Designing a minibinder for the copper chaperone PCu(A)C

This site on the copper chaperone PCu(A)C from Rheinheimera mixes greasy, flexible methionines with histidines, arginines and exposed backbone. A binder has to cover the nonpolar surface while offering partners to the polar groups that it takes away from water.

The target sequence is: MLRFFAALLMLSCAMSVNAEPAFSAQESQIRQPMPGRTVTAGYLILHNHSSEMATLVAASSSQFARVELHQHTHKDGMMRMEQISEINIDAGGSVAFEPGGLHLMLFEPKDKLEIGQQIPLTLEFADGQQLALTVPVVATPKR

The starting design, a 73-residue minibinder, is: EEFARRFESADDLRDFLDENDIDVLDFFAEPDEDDDDDDSYIISFIARRRRGGPEFFSVRAKDSLDEIREALV

All structures and outcomes here are computed predictions, untested by experiment. Each trial modifies the current lead, initially the starting design, and every change is in the binder.

Trial 1 combines Phe27Gln, Ser44Thr, Glu55Gln and Leu65Phe. Binder Phe27 and Leu65 both touch target Met34, Ser44 meets target Met81, and Glu55 forms a salt bridge with target Arg80. Carrying these changes, the modelled complex appears far less stable than with the current lead. No reliable pose emerges, so lost packing and charge pairing are only possible causes.

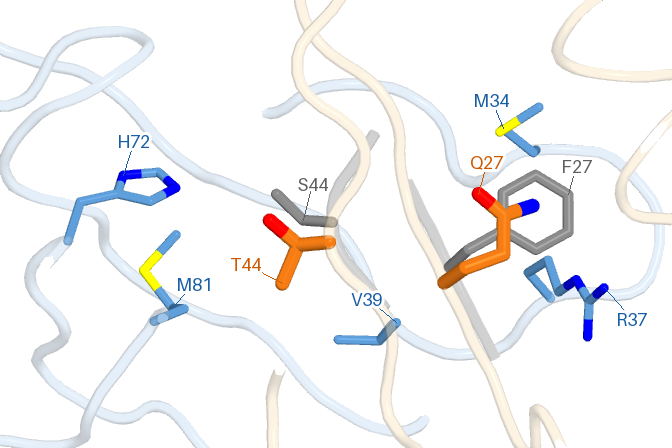
Phe27Gln and Ser44Thr, with old side chains in gray, new ones in orange, and target residues including Met34, Arg37 and Met81 in blue. These views use one predicted model apiece and draw its polar contacts as dashes; the discussion ignores those that don't recur across predictions.

Trial 2 makes Glu30Tyr and Phe57Ile. Glu30, on the binder's first strand, forms a salt bridge with target Arg31 and a hydrogen bond with target Tyr43. Phe57, on the third strand, rests against target Met78 and Arg80. In the prediction, the pair renders the binder much less sticky toward the target. Tyr30 touches target Pro99 and bonds to the Gly100 backbone, while Ile57 keeps only target Met78. Leaving Arg31 without its acidic partner probably contributes.

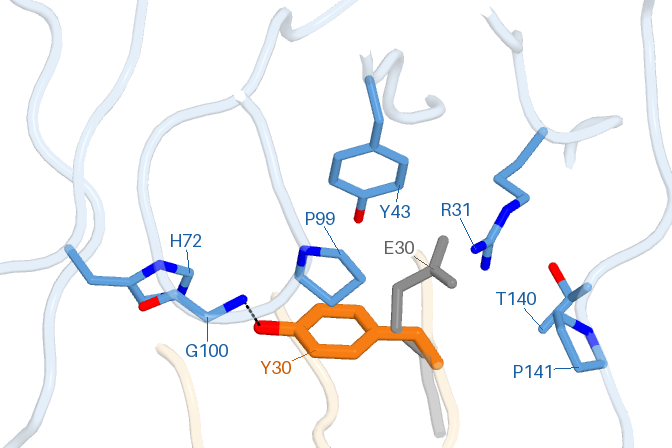
Glu30Tyr beside target Arg31, Tyr43, Pro99 and Gly100.

Trial 3 brings Asp32Lys, Asp37Glu, Ser40Tyr and Val59Ala. Only loop residue Asp32 has a firm contact, through its backbone to target Arg143. The set yields a binder predicted to grip less firmly. Lys32 bonds to the target's Pro99 backbone instead, and hydrogen bonds from binder Glu30, Asp35 and Phe56 disappear, though others form. A positive charge may unsettle this acidic loop beside an arginine.

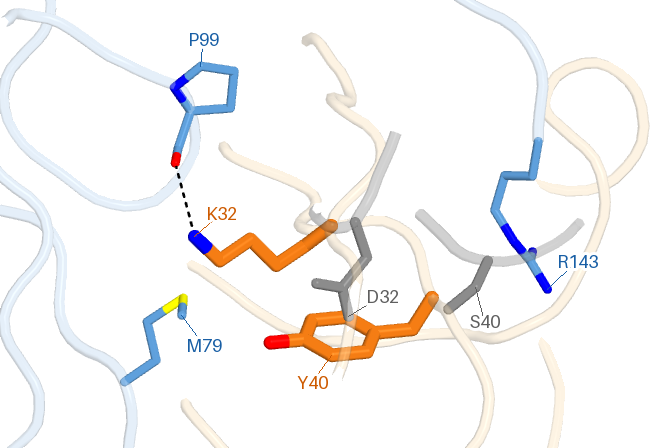
Asp32Lys and Ser40Tyr with target Met79, Pro99 and Arg143.

Trial 4 pairs Glu30Tyr, again replacing the partner of target Arg31, with Arg69Phe on the second helix, where arginine lies against target Met34 and Pro35. These changes greatly decrease predicted affinity. Phe69 keeps both contacts, while Tyr30 again leaves target Arg31 and Tyr43, making it the likely common cause.

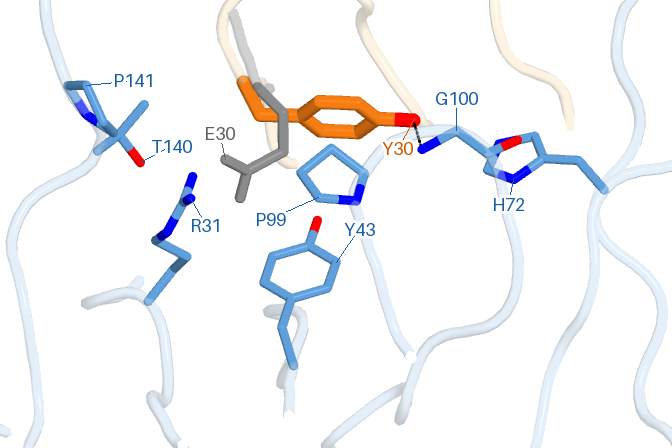
Glu30Tyr among target Arg31, Tyr43, Pro99 and Gly100.

Trial 5 introduces Phe28Tyr and Ala29Ile on the first strand. Phe28 sits among target Val39, Thr40, Ala41 and Met81, whereas Ala29 hardly reaches the target. The computed complex appears much less stable. Tyr28 gains target Met105 and a hydrogen bond to His103 but loses Val39, and Ile29 stays marginal. Burying a hydroxyl may cost more than the bond repays, though the bulkier isoleucine could also matter.

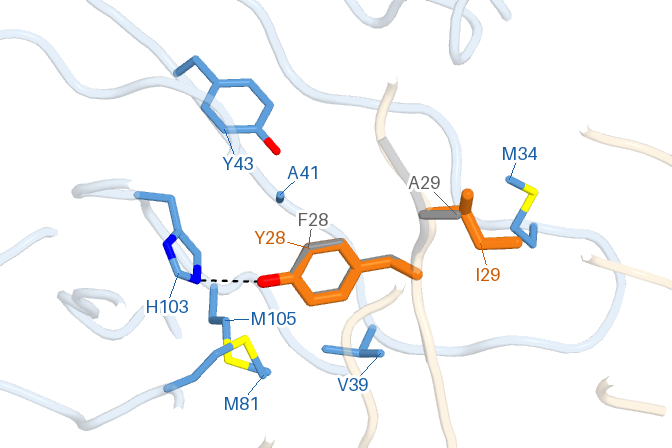
Phe28Tyr and Ala29Ile with target Val39, Met81, His103 and Met105.

Trial 6 makes Glu30Ile and Pro31Leu, replacing the acid and a proline that touches target Pro141 and Arg143. They render the modelled binder far less sticky. Both new side chains pack where the old ones did, but position 30 loses its polar bonds, and binder Asp32 and Asp35 release target Arg143. Packing alone seems insufficient here.

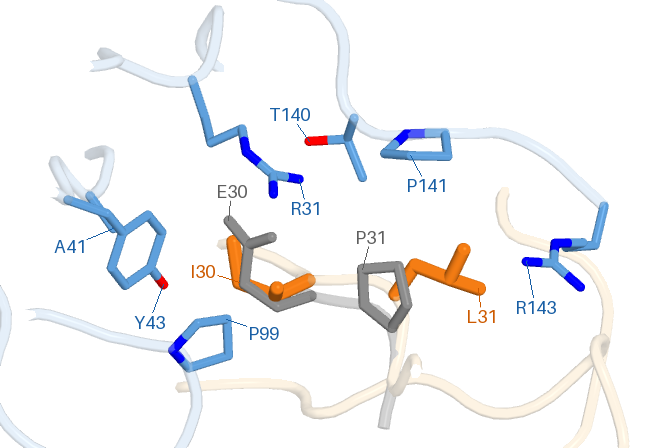
Glu30Ile and Pro31Leu with target Arg31, Tyr43, Pro141 and Arg143.

Trial 7 combines Glu8Asp, Asp26Leu, Asp63Gly and Arg69Ser. First-strand Asp26 pairs with target Arg37 and hydrogen-bonds to Thr38, Arg69 covers target Met34 and Pro35, and the other two make no lasting contact. The resulting binder is expected to grip far less firmly. It docks differently, with Leu26 grazing target Met81 and Ser69 on target Met79, which suggests that the lost contacts help set its orientation.

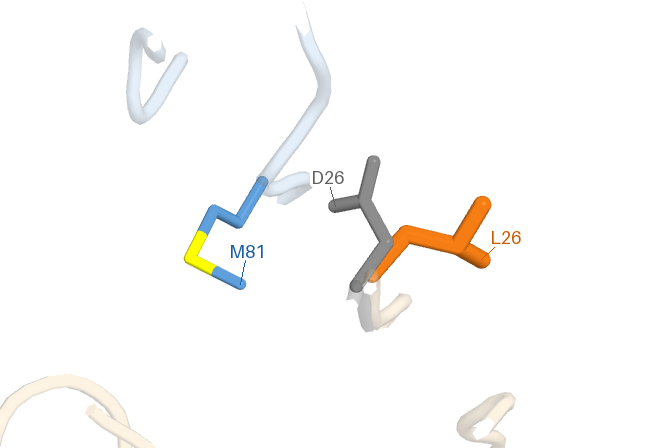
Asp26Leu near target Met81, with the old binder laid onto the new pose.

Trial 8 tests Leu25Tyr and Phe27Gln. Leu25 brushes target Arg37, and Phe27 lies against target Met34 and Arg37. The changes sharply decrease computed affinity. Both positions keep their neighbours, but binder Asp26 loses its salt bridge and Leu65 leaves target Met34. The phenyl ring may organize this patch in a way that flexible, polar glutamine cannot.

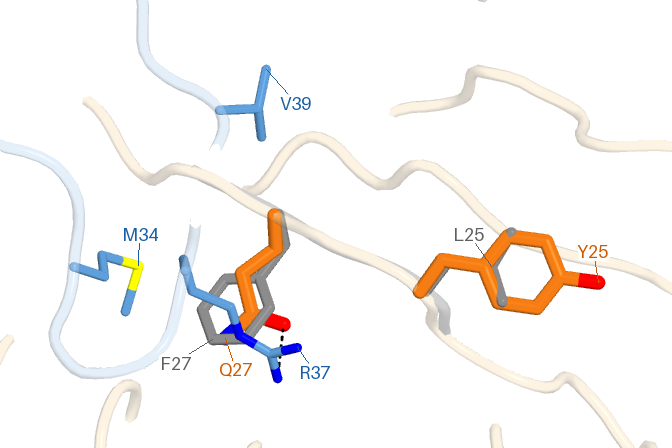
Phe27Gln and Leu25Tyr with target Met34, Arg37 and Val39.

Trial 9 makes Glu1Asp and Phe3Ala at the binder's amino terminus, where both residues skim target His74. The predicted complex appears about as stable as before, and the current lead stays. The new residues also make only glancing contact, so there is probably little to lose.

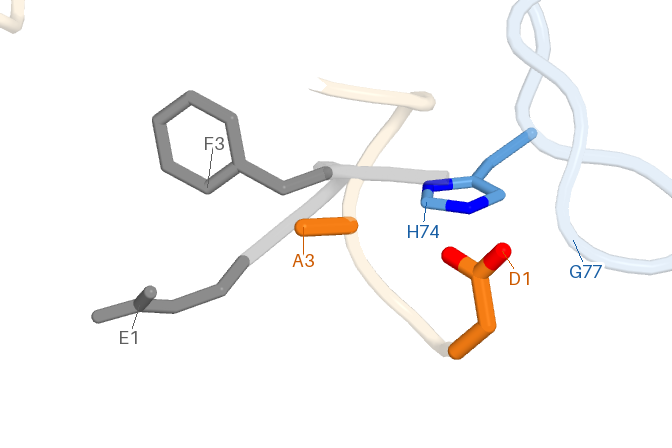
Phe3Ala and Glu1Asp near target His74 and Gly77.

Trial 10 combines Glu30Asp, Pro31Thr, Tyr41Ala and Phe57Asn. The old residues' target partners include Arg31, Pro141, the Arg143 backbone and Met78, respectively. The set is predicted to render the binder far less sticky. Its placement becomes uncertain, so contacts cannot show which change is responsible.

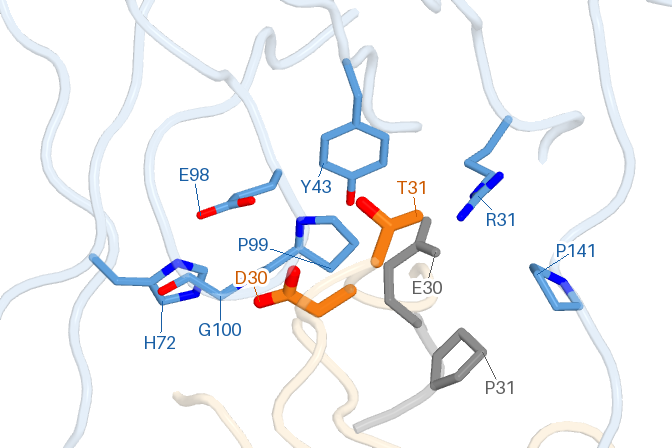
Glu30Asp and Pro31Thr, laid onto the earlier design's pose, near target Arg31, Tyr43 and Pro141.

Trial 11 makes Asp26Asn and Arg69Lys, altering the acid beside target Arg37 and Thr38 and the arginine over target Met34 and Pro35. They yield a binder predicted to grip more firmly, which becomes the current lead. Asn26 gives up the salt bridge but keeps the bonds to target Thr38 and adds one to the Val39 backbone. Lys69 retains only target Met34. Elsewhere, binder Ala29 and Leu72 gain backbone bonds, while Ile46 and Leu65 lose some packing. An amide can donate hydrogen bonds as well as accept them, which may suit this exposed backbone, although neither change is tested alone.

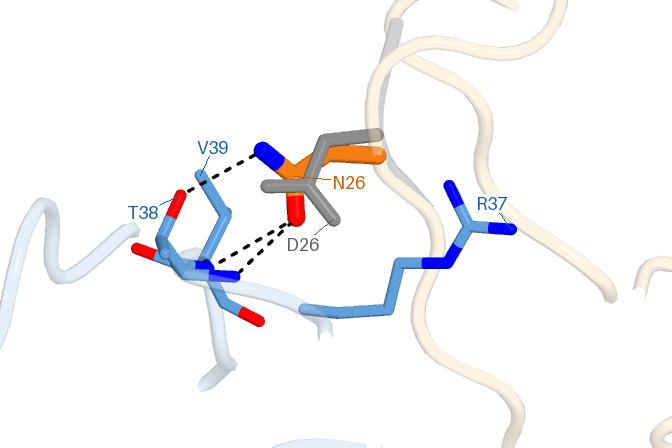
Asp26Asn with target Arg37, Thr38 and Val39.

Trial 12 brings Arg5Leu, Asp21Arg, Glu30Asp and Lys69Gln. Arg5 grazes target Gly77, Asp21 has no steady partner, Glu30 holds target Arg31 and Tyr43, and Lys69 touches target Met34. Together they increase predicted affinity, and all four are carried forward. Asp30 preserves both polar bonds, Leu5 settles against target Met78, Gln69 keeps target Met34, and Arg21 stays free. Added nonpolar contact and a shorter, less mobile acid are plausible but unseparated causes.

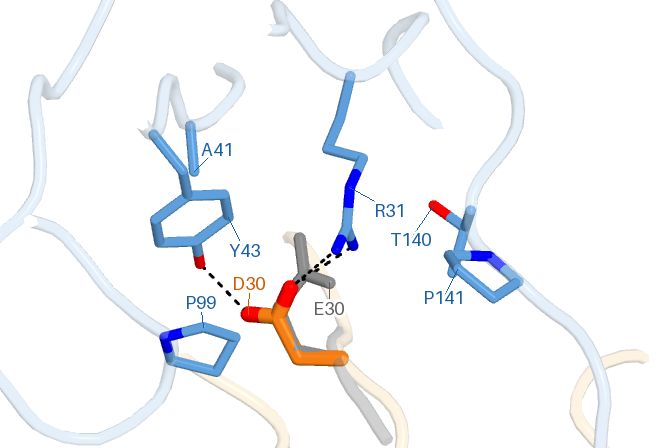
Glu30Asp with target Arg31, Tyr43 and Pro99.

Trial 13 makes Ser40Ala and Ile43Val on the second strand. Ser40 scarcely reaches target Arg143, and binder Ile43 has no lasting contact. The modelled complex appears roughly as stable, and the changes are not kept. Both positions remain peripheral, which probably explains their tolerance.

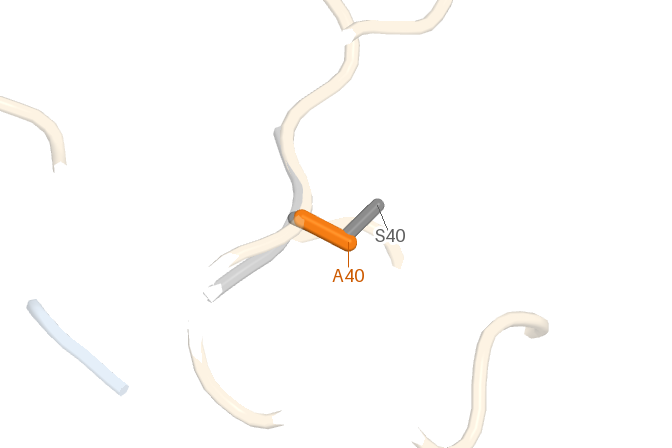
Ser40Ala, with no target residue close enough to draw.

Trial 14 tests Leu25Ile and Phe57Ser. In the current lead, the Leu25 backbone bonds to target Arg37 and Phe57 covers target Met78. The pair renders the binder less sticky in the prediction. Ile25 loses that bond, and Ser57 only skims target Met78 through Met81. Serine is probably too small to replace the ring, though either loss could matter.

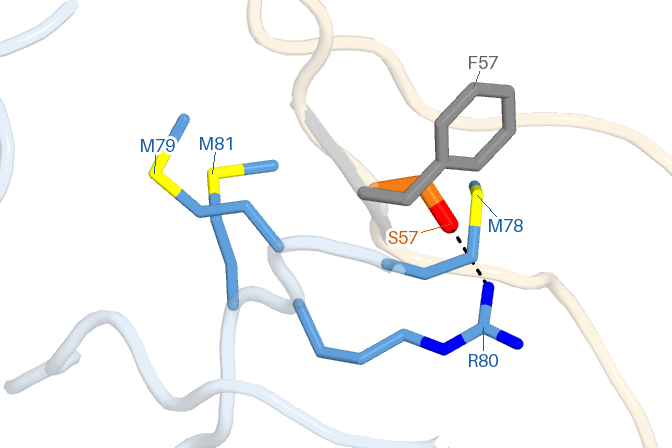
Phe57Ser beside target Met78, Met79, Arg80 and Met81.

Trial 15 combines Leu25Phe, Phe27Tyr, Phe28Met and Asp38Ile. Leu25 and Phe27 meet target Arg37, Phe28 now contacts target Thr40, Ala41, Met81 and Met105, and Asp38 brushes target Arg143. This yields a binder expected to grip less firmly. Met28 trades target Met105 for Val39, and binder Asn26 stops packing against target Arg37, while the other changed positions keep their contacts. Methionine may fill the space less well than a flat ring, but the cause is not isolated.

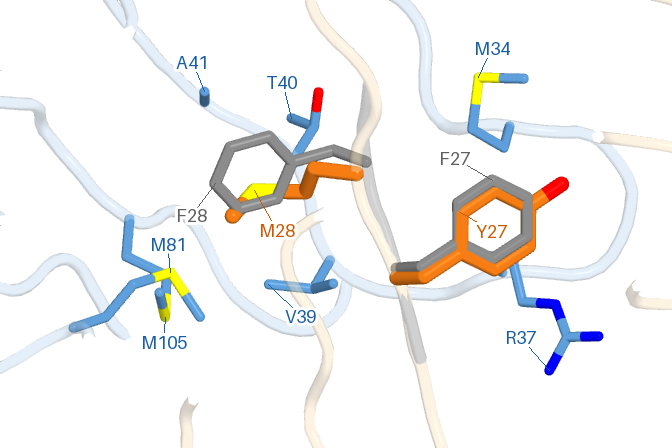
Phe28Met and Phe27Tyr with target Met34, Arg37, Val39, Met81 and Met105.

Trial 16 makes Asn26Leu and Asp39Glu. Asn26 hydrogen-bonds to target Thr38 and Val39, while binder Asp39 lightly touches target Arg143. The changes greatly decrease predicted affinity. Glu39 now leans on that arginine, but Leu26 keeps only packing against target Val39. As in trial 7, leucine's inability to form side-chain hydrogen bonds is the likely problem.

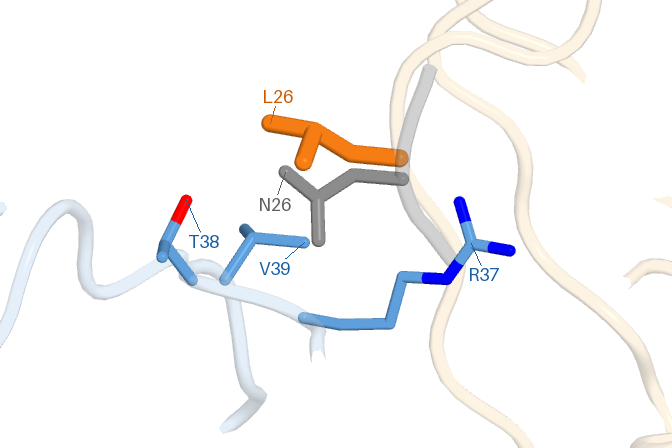
Asn26Leu with target Arg37, Thr38 and Val39.

The best design overall comes from trial 12. It carries Arg5Leu, Asp21Arg, Asp26Asn, Glu30Asp and Arg69Gln, and is predicted to bind far better than the start, with a confidently modelled interface.

Its sequence is: EEFALRFESADDLRDFLDENRIDVLNFFADPDEDDDDDDSYIISFIARRRRGGPEFFSVRAKDSLDEIQEALV

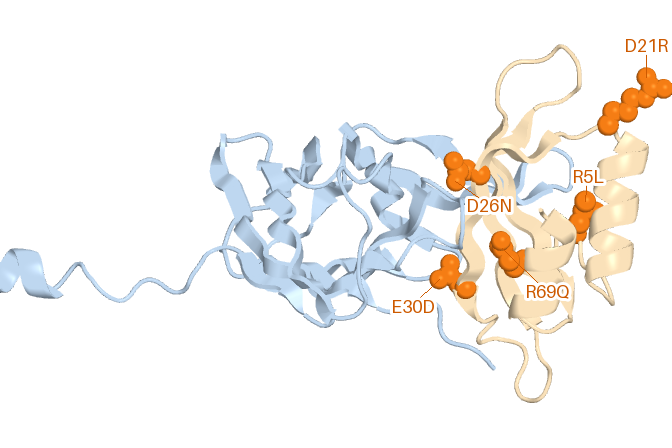
The whole final complex, with the target pale blue, the binder pale orange, and side chains that differ from the start as orange spheres.

The predictions favor a first strand with two polar anchors flanking an aromatic centre, bearing in mind that every change is made alongside others. Binder position 26 suits asparagine, which bonds to target Thr38 and Val39. Position 30 suits an acid, aspartate in the best design, facing target Arg31 and Tyr43. Between them, phenylalanine is favored at 27 against target Met34 and Arg37, and at 28 against target Ala41, Met81 and Met105.

On the third strand, the favored design keeps Phe57 over target Met78, joined there by binder Leu5. Binder Phe56 and Ser58 pair with the target backbone at Met81 and Met79, though neither is varied. Binder positions 1, 3, 40 and 43 tolerate the smaller residues tried. The predictions argue against leucine at 26, uncharged residues at 30, glutamine at 27, tyrosine or methionine at 28, lysine at 32 and smaller side chains at 57.